# Antibody Fv replacements against a bacterial DUF4258 domain-containing protein

Target, a bacterial DUF4258 domain-containing protein (possibly a single domain of it): MAEVLPLNPSPEDMARHVNRLAEDSKNVVITHHARDRMGERRITSRHLMTCLRKGRVIEGPYKAVNGDWRCTMVRAVSGMDITAAIAVNFEDDLIVVTVF

Starting Fv, with heavy (HC) and light (LC) chains each numbered sequentially: VH: QVQLPESGPRLVKPSETLSLTCSVSGESISDPFASWTWIRQHPGKGLEWIGNINFVGDTDYSPSLKTRLTISIDTSKNQFYLRLNSATAADTAVYYCARFLFGYPGRKGLIDAIDVWGQGTTVTVSS VL: DIVMTQSPLSLPVTPGEPASISCRSSQSLLDENGDNFLDWYLQKPGQSPQLLIYLASNRFSGVPDRFSGSGSGTYFTLKISRVEAEDVGVYYCMQSYKKPYTFGQGTKVEIK

Structure prediction before any mutation:
């Protein structure tokens, strides 16, 4: 059985949830804006997936007005920090909104 | 309630620098899902996107203004700034600061829109 | 740059009548996820612009349901089913698909 997110998730709870969901890349939706930012920052899809799979939460989790969870993930990859702002919707899609 | 008052000199001489401040109130400027934005409106004309900055200092500039333009942010003051060097009469406009919100839209996809506008400040570039 | 072209530029109306404004983009605004990066704003006389519609068809919070947006790709329409006096002002479409972000020229809606 897949593990569900607690009602009041800690940053660590959210990180485990995101890490688990990101193991299946079909759960990850990269927005148009995030794709542009990845190009500008020379962040590859592999850099992003490593951040999602192995990173930690540095901001949030917060519940957005539309009911989604939002947080910011970070991971040091190949000598640089990869930071991603993400949303997790009701259907457990990981939506990458932007990168830094 | 998020509010974005603009401030700065309303009269600028040609060749001098146009400088404006946007003071963000009602929320923290350190929002990873927001892009803090400058828009201007020329007299009797439409709206022009100038550029944006996120809370870590990454900027996007309109190519037509890029060589004269600096947008900066001070998260400790909850403010972001517009600096446009070498002003000309063509820079006369109403200047708006705005929040470009990234969030979750009503169907799958994102809110990708300016959801909050400042009240606007008129800057005149004239001798 | 993506050019946004609105029609008509001036739209005199009688209260209670429907109104329709079109916006055409020089490039498709449809992304790989099926979203159209087209927003509609209203600037009432003496006011700042306000968001009406985002991503072509989604009404922003607090916007009356007489406003609706439709379209995809390069052609978009804002409709007002029954114009009220408070709906006068200049309507702008904006694309946020590709930088620089660009606005249409505006459509002035006024009571005849």
């Amino acid at each position: 059985m897949a593990e569900v997110l607690p009602l009041n998730p800690s940053p660590e709870d959210m990180a485990r949830h995101v890490n688990r969901l990101a193991e299946d890349s079909k759960n990850v939706v990269i927005t148009h804006h995030a794709r542009d930012r990845m190009g500008e920052r020379r962040i590859t899809s592999r850099h992003l997936m490593t951040c999602l799979r192995k990173g930690r939460v540095i901001e949030g989790p917060y519940k957005a007005v539309n009911g989604d969870w939002r947080c910011t993930m970070v991971r040091a990859v190949s000598g640089m920090d990869i930071t991603a702002a993400i949303a997790v919707n009701f259907e457990d899609d990981l939506i990458v909104v932007t990168v830094f | 309630q998020v509010q974005l008052p603009e401030s700065g000199p309303r009269l600028v001489k040609p060749s001098e620098t146009l400088s404006l401040t946007c003071s963000v109130s009602g929320e923290s400027i350190s929002d990873p899902f927001a892009s803090w934005t400058w828009i201007r409106q020329h007299p009797g004309k439409g709206l022009e996107w100038i550029g944006n900055i996120n809370f870590v200092g990454d900027t996007d500039y309109s190519p037509s203004l890029k060589t004269r333009l600096t947008i900066s942010i001070d998260t400790s003051k909850n403010q972001f700034y517009l600096r446009l060097n070498s002003a000309t009469a063509a820079d006369t406009a109403v200047y708006y600061c705005a929040r470009f919100l990234f969030g979750y839209p009503g169907r799958k996809g994102l809110i990708d829109a300016i959801d909050v506008w400042g009240q606007g400040t008129t800057v005149t570039v004239s001798s | 740059d993506i050019v946004m072209t609105q029609s008509p530029l001036s739209l005199p109306v009688t209260p209670g009548e429907p109104a329709s404004i079109s916006c055409r983009s020089s490039q498709s605004l449809l992304d790989e996820n099926g979203d159209n990066f087209l927003d509609w704003y209203l600037q009432k006389p003496g006011q700042s612009p306000q968001l009406l519609i985002y991503l072509a068809s989604n009404r922003f919070s607090g916007v009356p349901d007489r406003f609706s947006g439709s379209g995809s790709g390069t052609y978009f329409t804002l409709k007002i089913s029954r114009v009220e006096a408070e709906d006068v002002g200049v309507y702008y479409c904006m694309q946020s698909y590709k930088k620089p972000y660009t606005f249409g020229q505006g459509t002035k809606v006024e009571i005849k």

All structures and outcomes here are computed, so every change in binding is a prediction rather than a measurement.

## 1. HC N54D

The HC N54D mutant is predicted to bind more weakly than the starting design. In CDR-H2, HC N54 rests against target F100, whereas the aspartate only grazes that ring and target R37, forming no salt bridge. LC E32 gains packing on target R35. A charge beside an aromatic ring, with no firm partner, probably costs more to shield from water than the neutral amide does. The starting design remains the current lead.

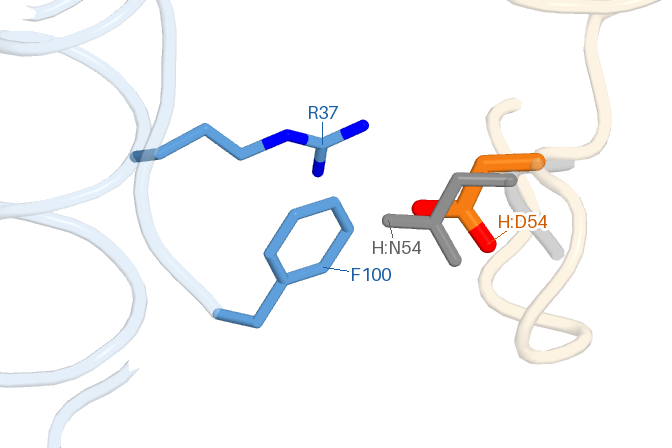
HC N54D beside target R37 and F100, with the old side chain in gray, the new one in orange and target residues in blue. The close-ups each come from a single predicted structure, whose polar contacts are dashed; the description keeps to bonds found in a majority of the models.

## 2. LC N33Q

LC N33Q also lowers the predicted affinity relative to the current lead. The CDR-L1 asparagine hydrogen-bonds to the backbone of target I30, a strand residue, while glutamine makes only glancing contact there. The amide is preserved, but an extra methylene plausibly carries it out of position. The replacement is dropped.

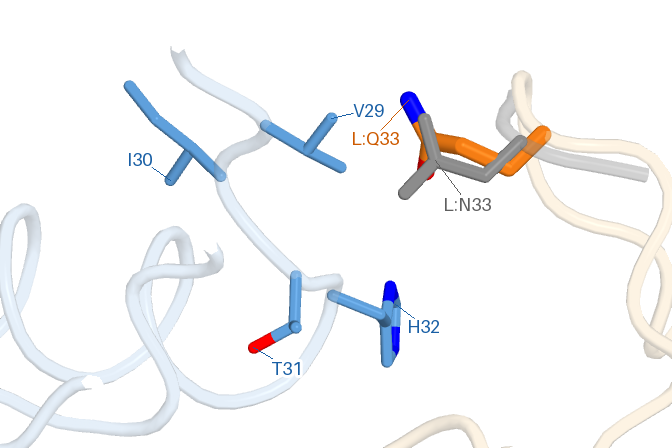
LC N33Q with target V29, I30, T31 and H32.

## 3. HC F33E + HC K108N

Weaker binding is predicted for HC F33E + HC K108N. HC F33, in CDR-H1, lies across the target strand residues R70, A85, I86 and V97. Glutamate still reaches R70 and V97 and forms a salt bridge with the arginine, but lets go of A85 and I86. In CDR-H3, HC K108 has no persistent contact, and asparagine merely brushes target N66.

The likely cost is trading a ring for a charge on a largely hydrophobic patch, although the replacements are not tested separately. Neither is kept.

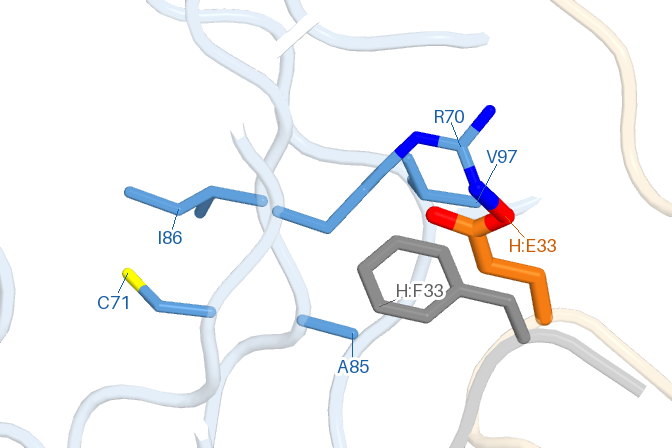
HC F33E with target R70, C71, A85, I86 and V97.

## 4. HC F102Y

The HC F102Y mutant is predicted to bind more tightly and becomes the current lead. Both the old and new CDR-H3 rings pack against H33 on the target helix, and no hydrogen bond is seen for the added hydroxyl. Further along the loop, HC Y104 gains a hydrogen bond to target N66, and HC P105 settles against target T31. The benefit may therefore come from a better-seated loop, with the aromatic contact preserved.

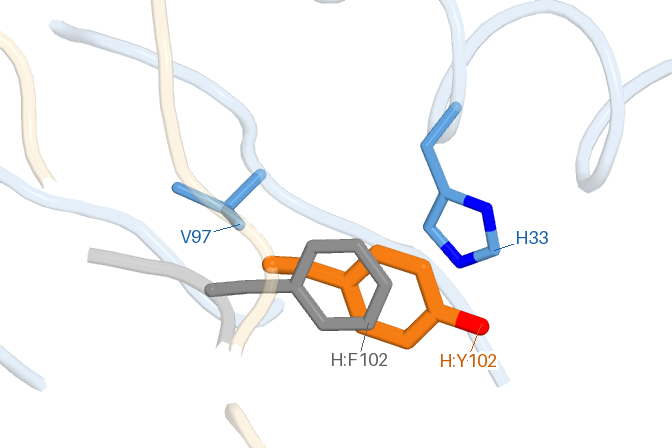
HC F102Y with target H33 and V97.

## 5. HC F55M + LC F37Q

Predicted binding is essentially unchanged by HC F55M + LC F37Q. Methionine takes over the CDR-H2 contact with target F100, and glutamine the CDR-L1 contact with target H32. LC E32 exchanges its salt bridge to target R35 for a hydrogen bond to target H32, and HC K108 loses a backbone hydrogen bond that it makes to target N66 in the current lead.

Neither position seems to require an aromatic ring, though opposing effects could be cancelling. The current lead stands.

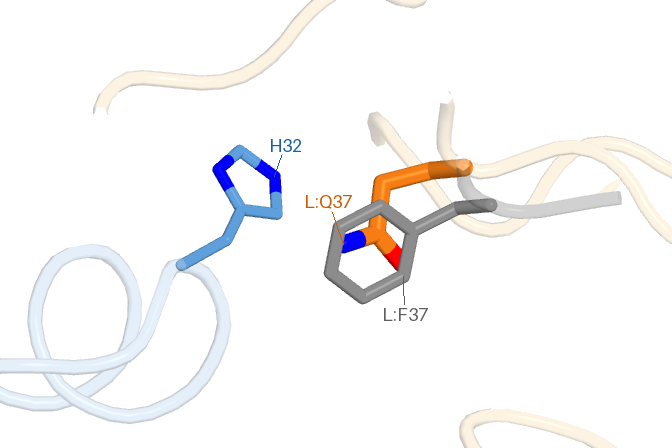
LC F37Q with target H32.

## 6. HC G103Q + HC G109W

With HC G103Q + HC G109W, the Fv is expected to bind more weakly. These CDR-H3 glycines sit at the edge of contact, HC G103 near target T31 and V97, and HC G109 near target N66. Glutamine now packs on target R70 and tryptophan on target N89 and I95. HC Y102 also reaches target V97, and LC K99 pairs with target E40.

However, HC Y104 and HC K108 lose their hydrogen bonds to target N66, and HC P105 leaves target T31. Added bulk appears to reshape a loop that may depend on the small size or flexibility of glycine. Both glycines are retained.

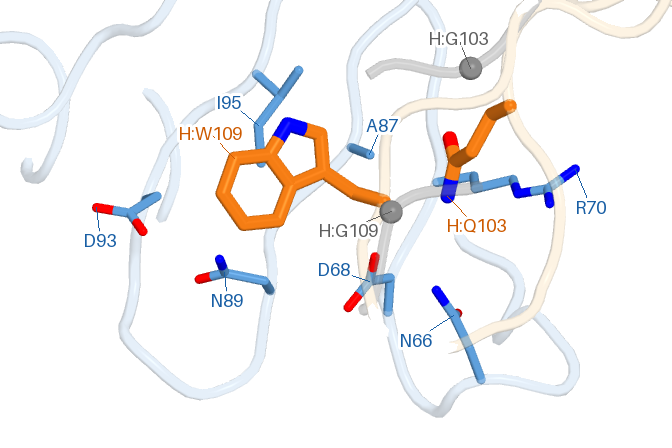
HC G103Q + HC G109W with target N66, D68, R70, A87, N89, D93 and I95.

## 7. HC P105R + LC E32L

The HC P105R + LC E32L mutant is predicted to bind about as well as the current lead. The CDR-H3 proline lies against target V29 and T31, whereas arginine only skims V29. In CDR-L1, leucine substitutes nonpolar contact with target R35 for the glutamate's salt bridge. That ion pair may be worth little, or packing along the arginine may make up for it. Neither replacement is carried forward.

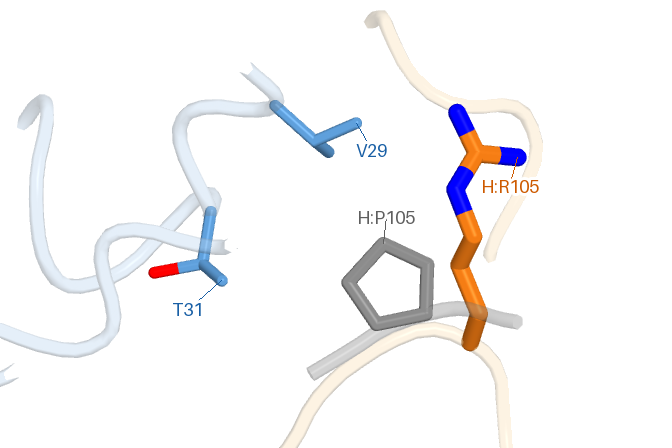
HC P105R with target V29 and T31.

## 8. HC G109Y + LC N33A

Combining HC G109Y + LC N33A weakens predicted binding. Tyrosine packs against target N66, which the glycine scarcely reaches, but HC K108 loses its backbone hydrogen bond to that residue. Alanine has no side-chain group to replace the bond from LC N33 to the target I30 backbone, and it loses steady contact. The salt bridge from LC E32 to target R35 also disappears.

Either replacement could be responsible, since the result fits both mutant 2 and mutant 6. The current lead is unchanged.

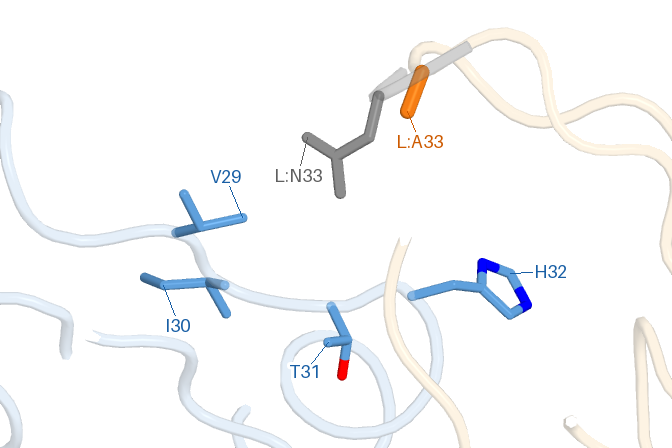
LC N33A with target V29, I30, T31 and H32.

## 9. HC R107F + HC L110V

HC R107F + HC L110V makes no appreciable difference to predicted affinity. In CDR-H3, an arginine that only brushes target E91 becomes a phenylalanine lying against target N89 and I95. HC L110 packs on target R70 in the current lead, while the shorter valine has only slight contact with target N66. HC Y104 gains packing on target D68, and HC K108 loses its backbone bond to target N66. Gains and losses seem to balance, and the mutant is set aside.

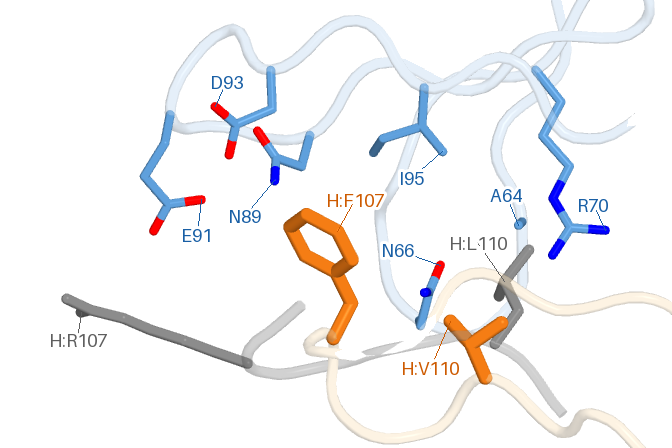
HC R107F + HC L110V with target A64, N66, R70, N89, E91, D93 and I95.

## 10. HC D60Y + HC L110D

Tighter binding is predicted for HC D60Y + HC L110D, which becomes the current lead. In CDR-H2, HC D60 sits close to the like-charged target E40. Tyrosine removes that charge without making a steady contact of its own, and LC K99 gains a salt bridge to E40. HC D110 turns the leucine's packing on target R70 into a salt bridge, though it lies near the acidic target D68.

HC Y104 loses hydrogen bonds to target N66 and D68, and HC K108 loses its backbone bond to N66. Better charge matching plausibly outweighs these losses, but the credit cannot be divided between the replacements.

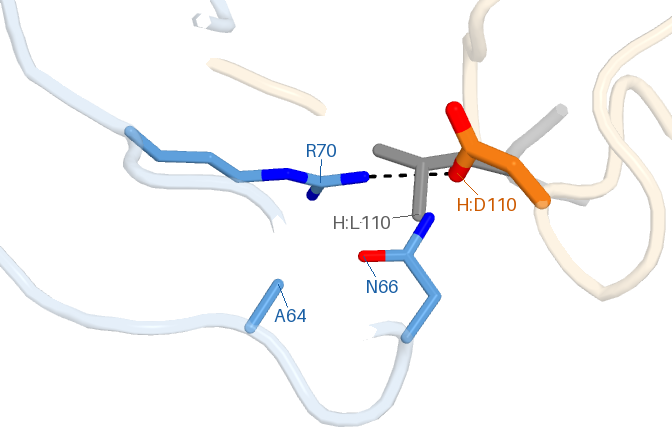
HC L110D with target A64, N66 and R70.

## 11. HC N54I + LC K99L

The HC N54I + LC K99L mutant is predicted to bind more weakly than the current lead. Isoleucine keeps the contact with target F100, but the CDR-L3 leucine gives up the lysine's salt bridge to target E40 and finds no other partner. HC Y60 gains hydrogen bonds to target R37 and E40 and packs on E40, while HC D58 stops packing on R37.

The lost ion pair and a poorer fit of the branched side chain at HC 54 are both possible causes. Neither replacement is adopted.

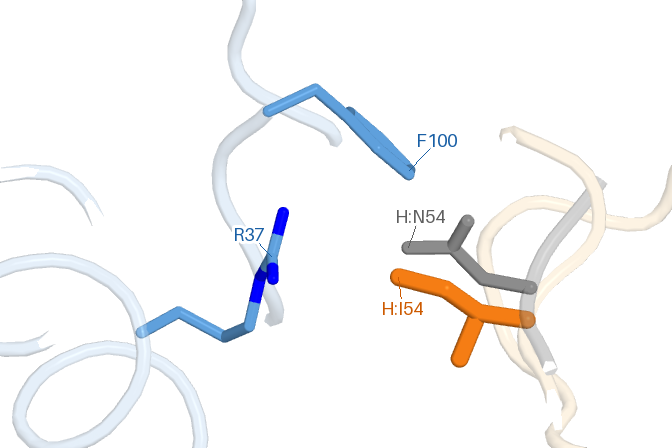
HC N54I with target R37 and F100.

## 12. HC F55H + LC D35N

HC F55H + LC D35N is predicted to bind more tightly and takes over as the current lead. Histidine packs against target F100 as phenylalanine does, using a smaller, more polar ring. LC 35, in CDR-L1, has no lasting target contact as either aspartate or asparagine. HC K108 regains its backbone hydrogen bond to target N66, but the contacts at the replaced positions do not explain the gain or show which replacement supplies it.

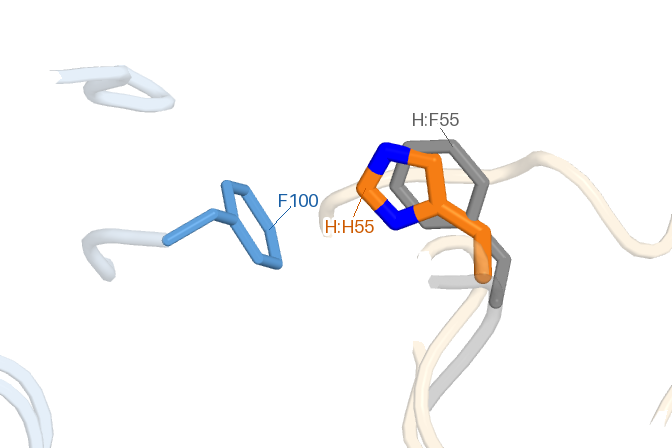
HC F55H with target F100.

## 13. HC P32L

Predicted affinity falls sharply with HC P32L alone. The CDR-H1 proline packs against target E59 and F100, and leucine retains only E59. In CDR-H3, HC Y104 comes away from target V29 and HC P105 from target T31. LC N33 recovers its bond to the target I30 backbone, absent in the current lead, without rescuing the mutant.

The compact, rigid proline probably shapes CDR-H1 and helps position the rest of the binding surface. It is kept.

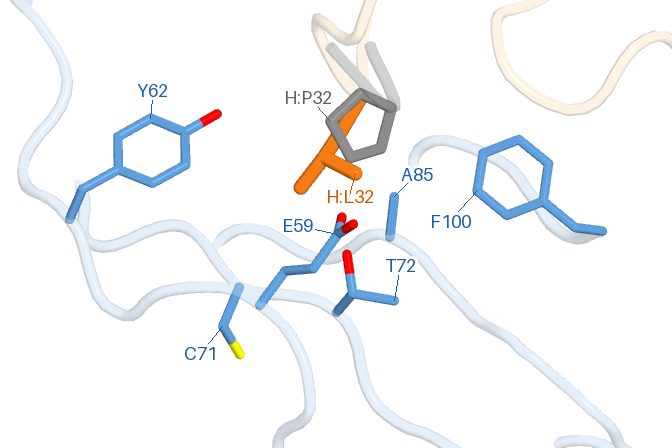
HC P32L with target E59, Y62, C71, T72, A85 and F100.

## 14. HC H55V + HC R107T

For HC H55V + HC R107T, the prediction is weaker binding. Valine still packs on target F100. HC R107 forms a salt bridge with target D68 in the current lead, whereas the short, neutral threonine only grazes target N66, D68 and I95.

Losing that bridge is a plausible cause. The arginine has no such bridge in the lead used for mutant 9, which may be why replacing it there is tolerated. Valine could also contribute, and both replacements are discarded.

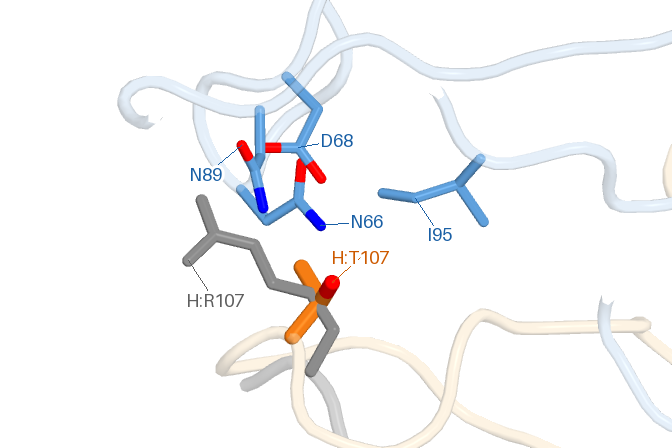
HC R107T with target N66, D68, N89 and I95.

## 15. HC N54L + HC Y60I

The HC N54L + HC Y60I mutant is predicted to bind far more weakly. Leucine keeps the contact with target F100 and adds packing on target R37, which HC D58 no longer packs against. Isoleucine presses on target E40, which the tyrosine only brushes.

Nonpolar side chains against these charged helix residues may displace water without offering a polar partner. Their separate effects are unresolved, but every mutant lacking HC N54 has lower predicted affinity. The current lead is retained.

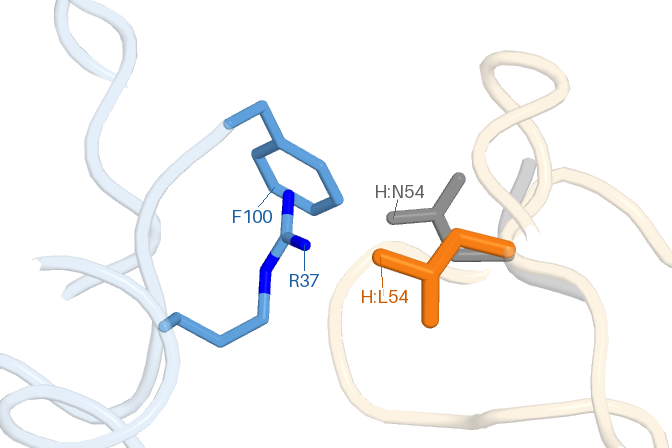
HC N54L with target R37 and F100.

## Final design and target preferences

The best design overall is mutant 12, carrying HC F55H + HC D60Y + HC F102Y + HC L110D + LC D35N. It is predicted to bind far more tightly than the starting Fv, and its interface is modelled with confidence.

Final sequence: VH: QVQLPESGPRLVKPSETLSLTCSVSGESISDPFASWTWIRQHPGKGLEWIGNINHVGDTYYSPSLKTRLTISIDTSKNQFYLRLNSATAADTAVYYCARFLYGYPGRKGDIDAIDVWGQGTTVTVSS VL: DIVMTQSPLSLPVTPGEPASISCRSSQSLLDENGNNFLDWYLQKPGQSPQLLIYLASNRFSGVPDRFSGSGSGTYFTLKISRVEAEDVGVYYCMQSYKKPYTFGQGTKVEIK

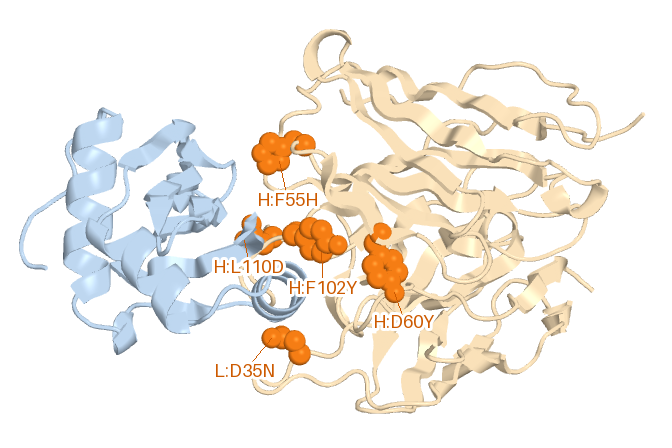
The final complex, with the target in pale blue, the binder in pale orange and side chains that differ from the start as orange spheres.

On the target's strands, the predictions favor close packing: proline at HC 32 against E59 and F100, and a hydrophobic ring at HC 33 over R70, A85, I86 and V97. Target F100 is also met by HC N54, HC H55 and HC V56, with the neutral asparagine preferred at HC 54 and more latitude at HC 55. On the helix, tyrosine is favored at HC 102 against target H33, while LC D31, LC F37 and LC Y97 surround target H32.

The favored design also matches charges, pairing HC D58 with target R37 and R41, HC D110 with target R70, HC R107 with target D68, and LC K99 with target E40. The bridge from LC E32 to target R35 appears more dispensable.

The predictions argue most clearly against leucine at HC 32, aspartate at HC 54 and glutamine at LC 33. Paired replacements further suggest avoiding a charge at HC 33, bulk at the CDR-H3 glycines HC 103 and HC 109, aliphatic side chains at HC 54, and either an acid or isoleucine at HC 60 beside target E40.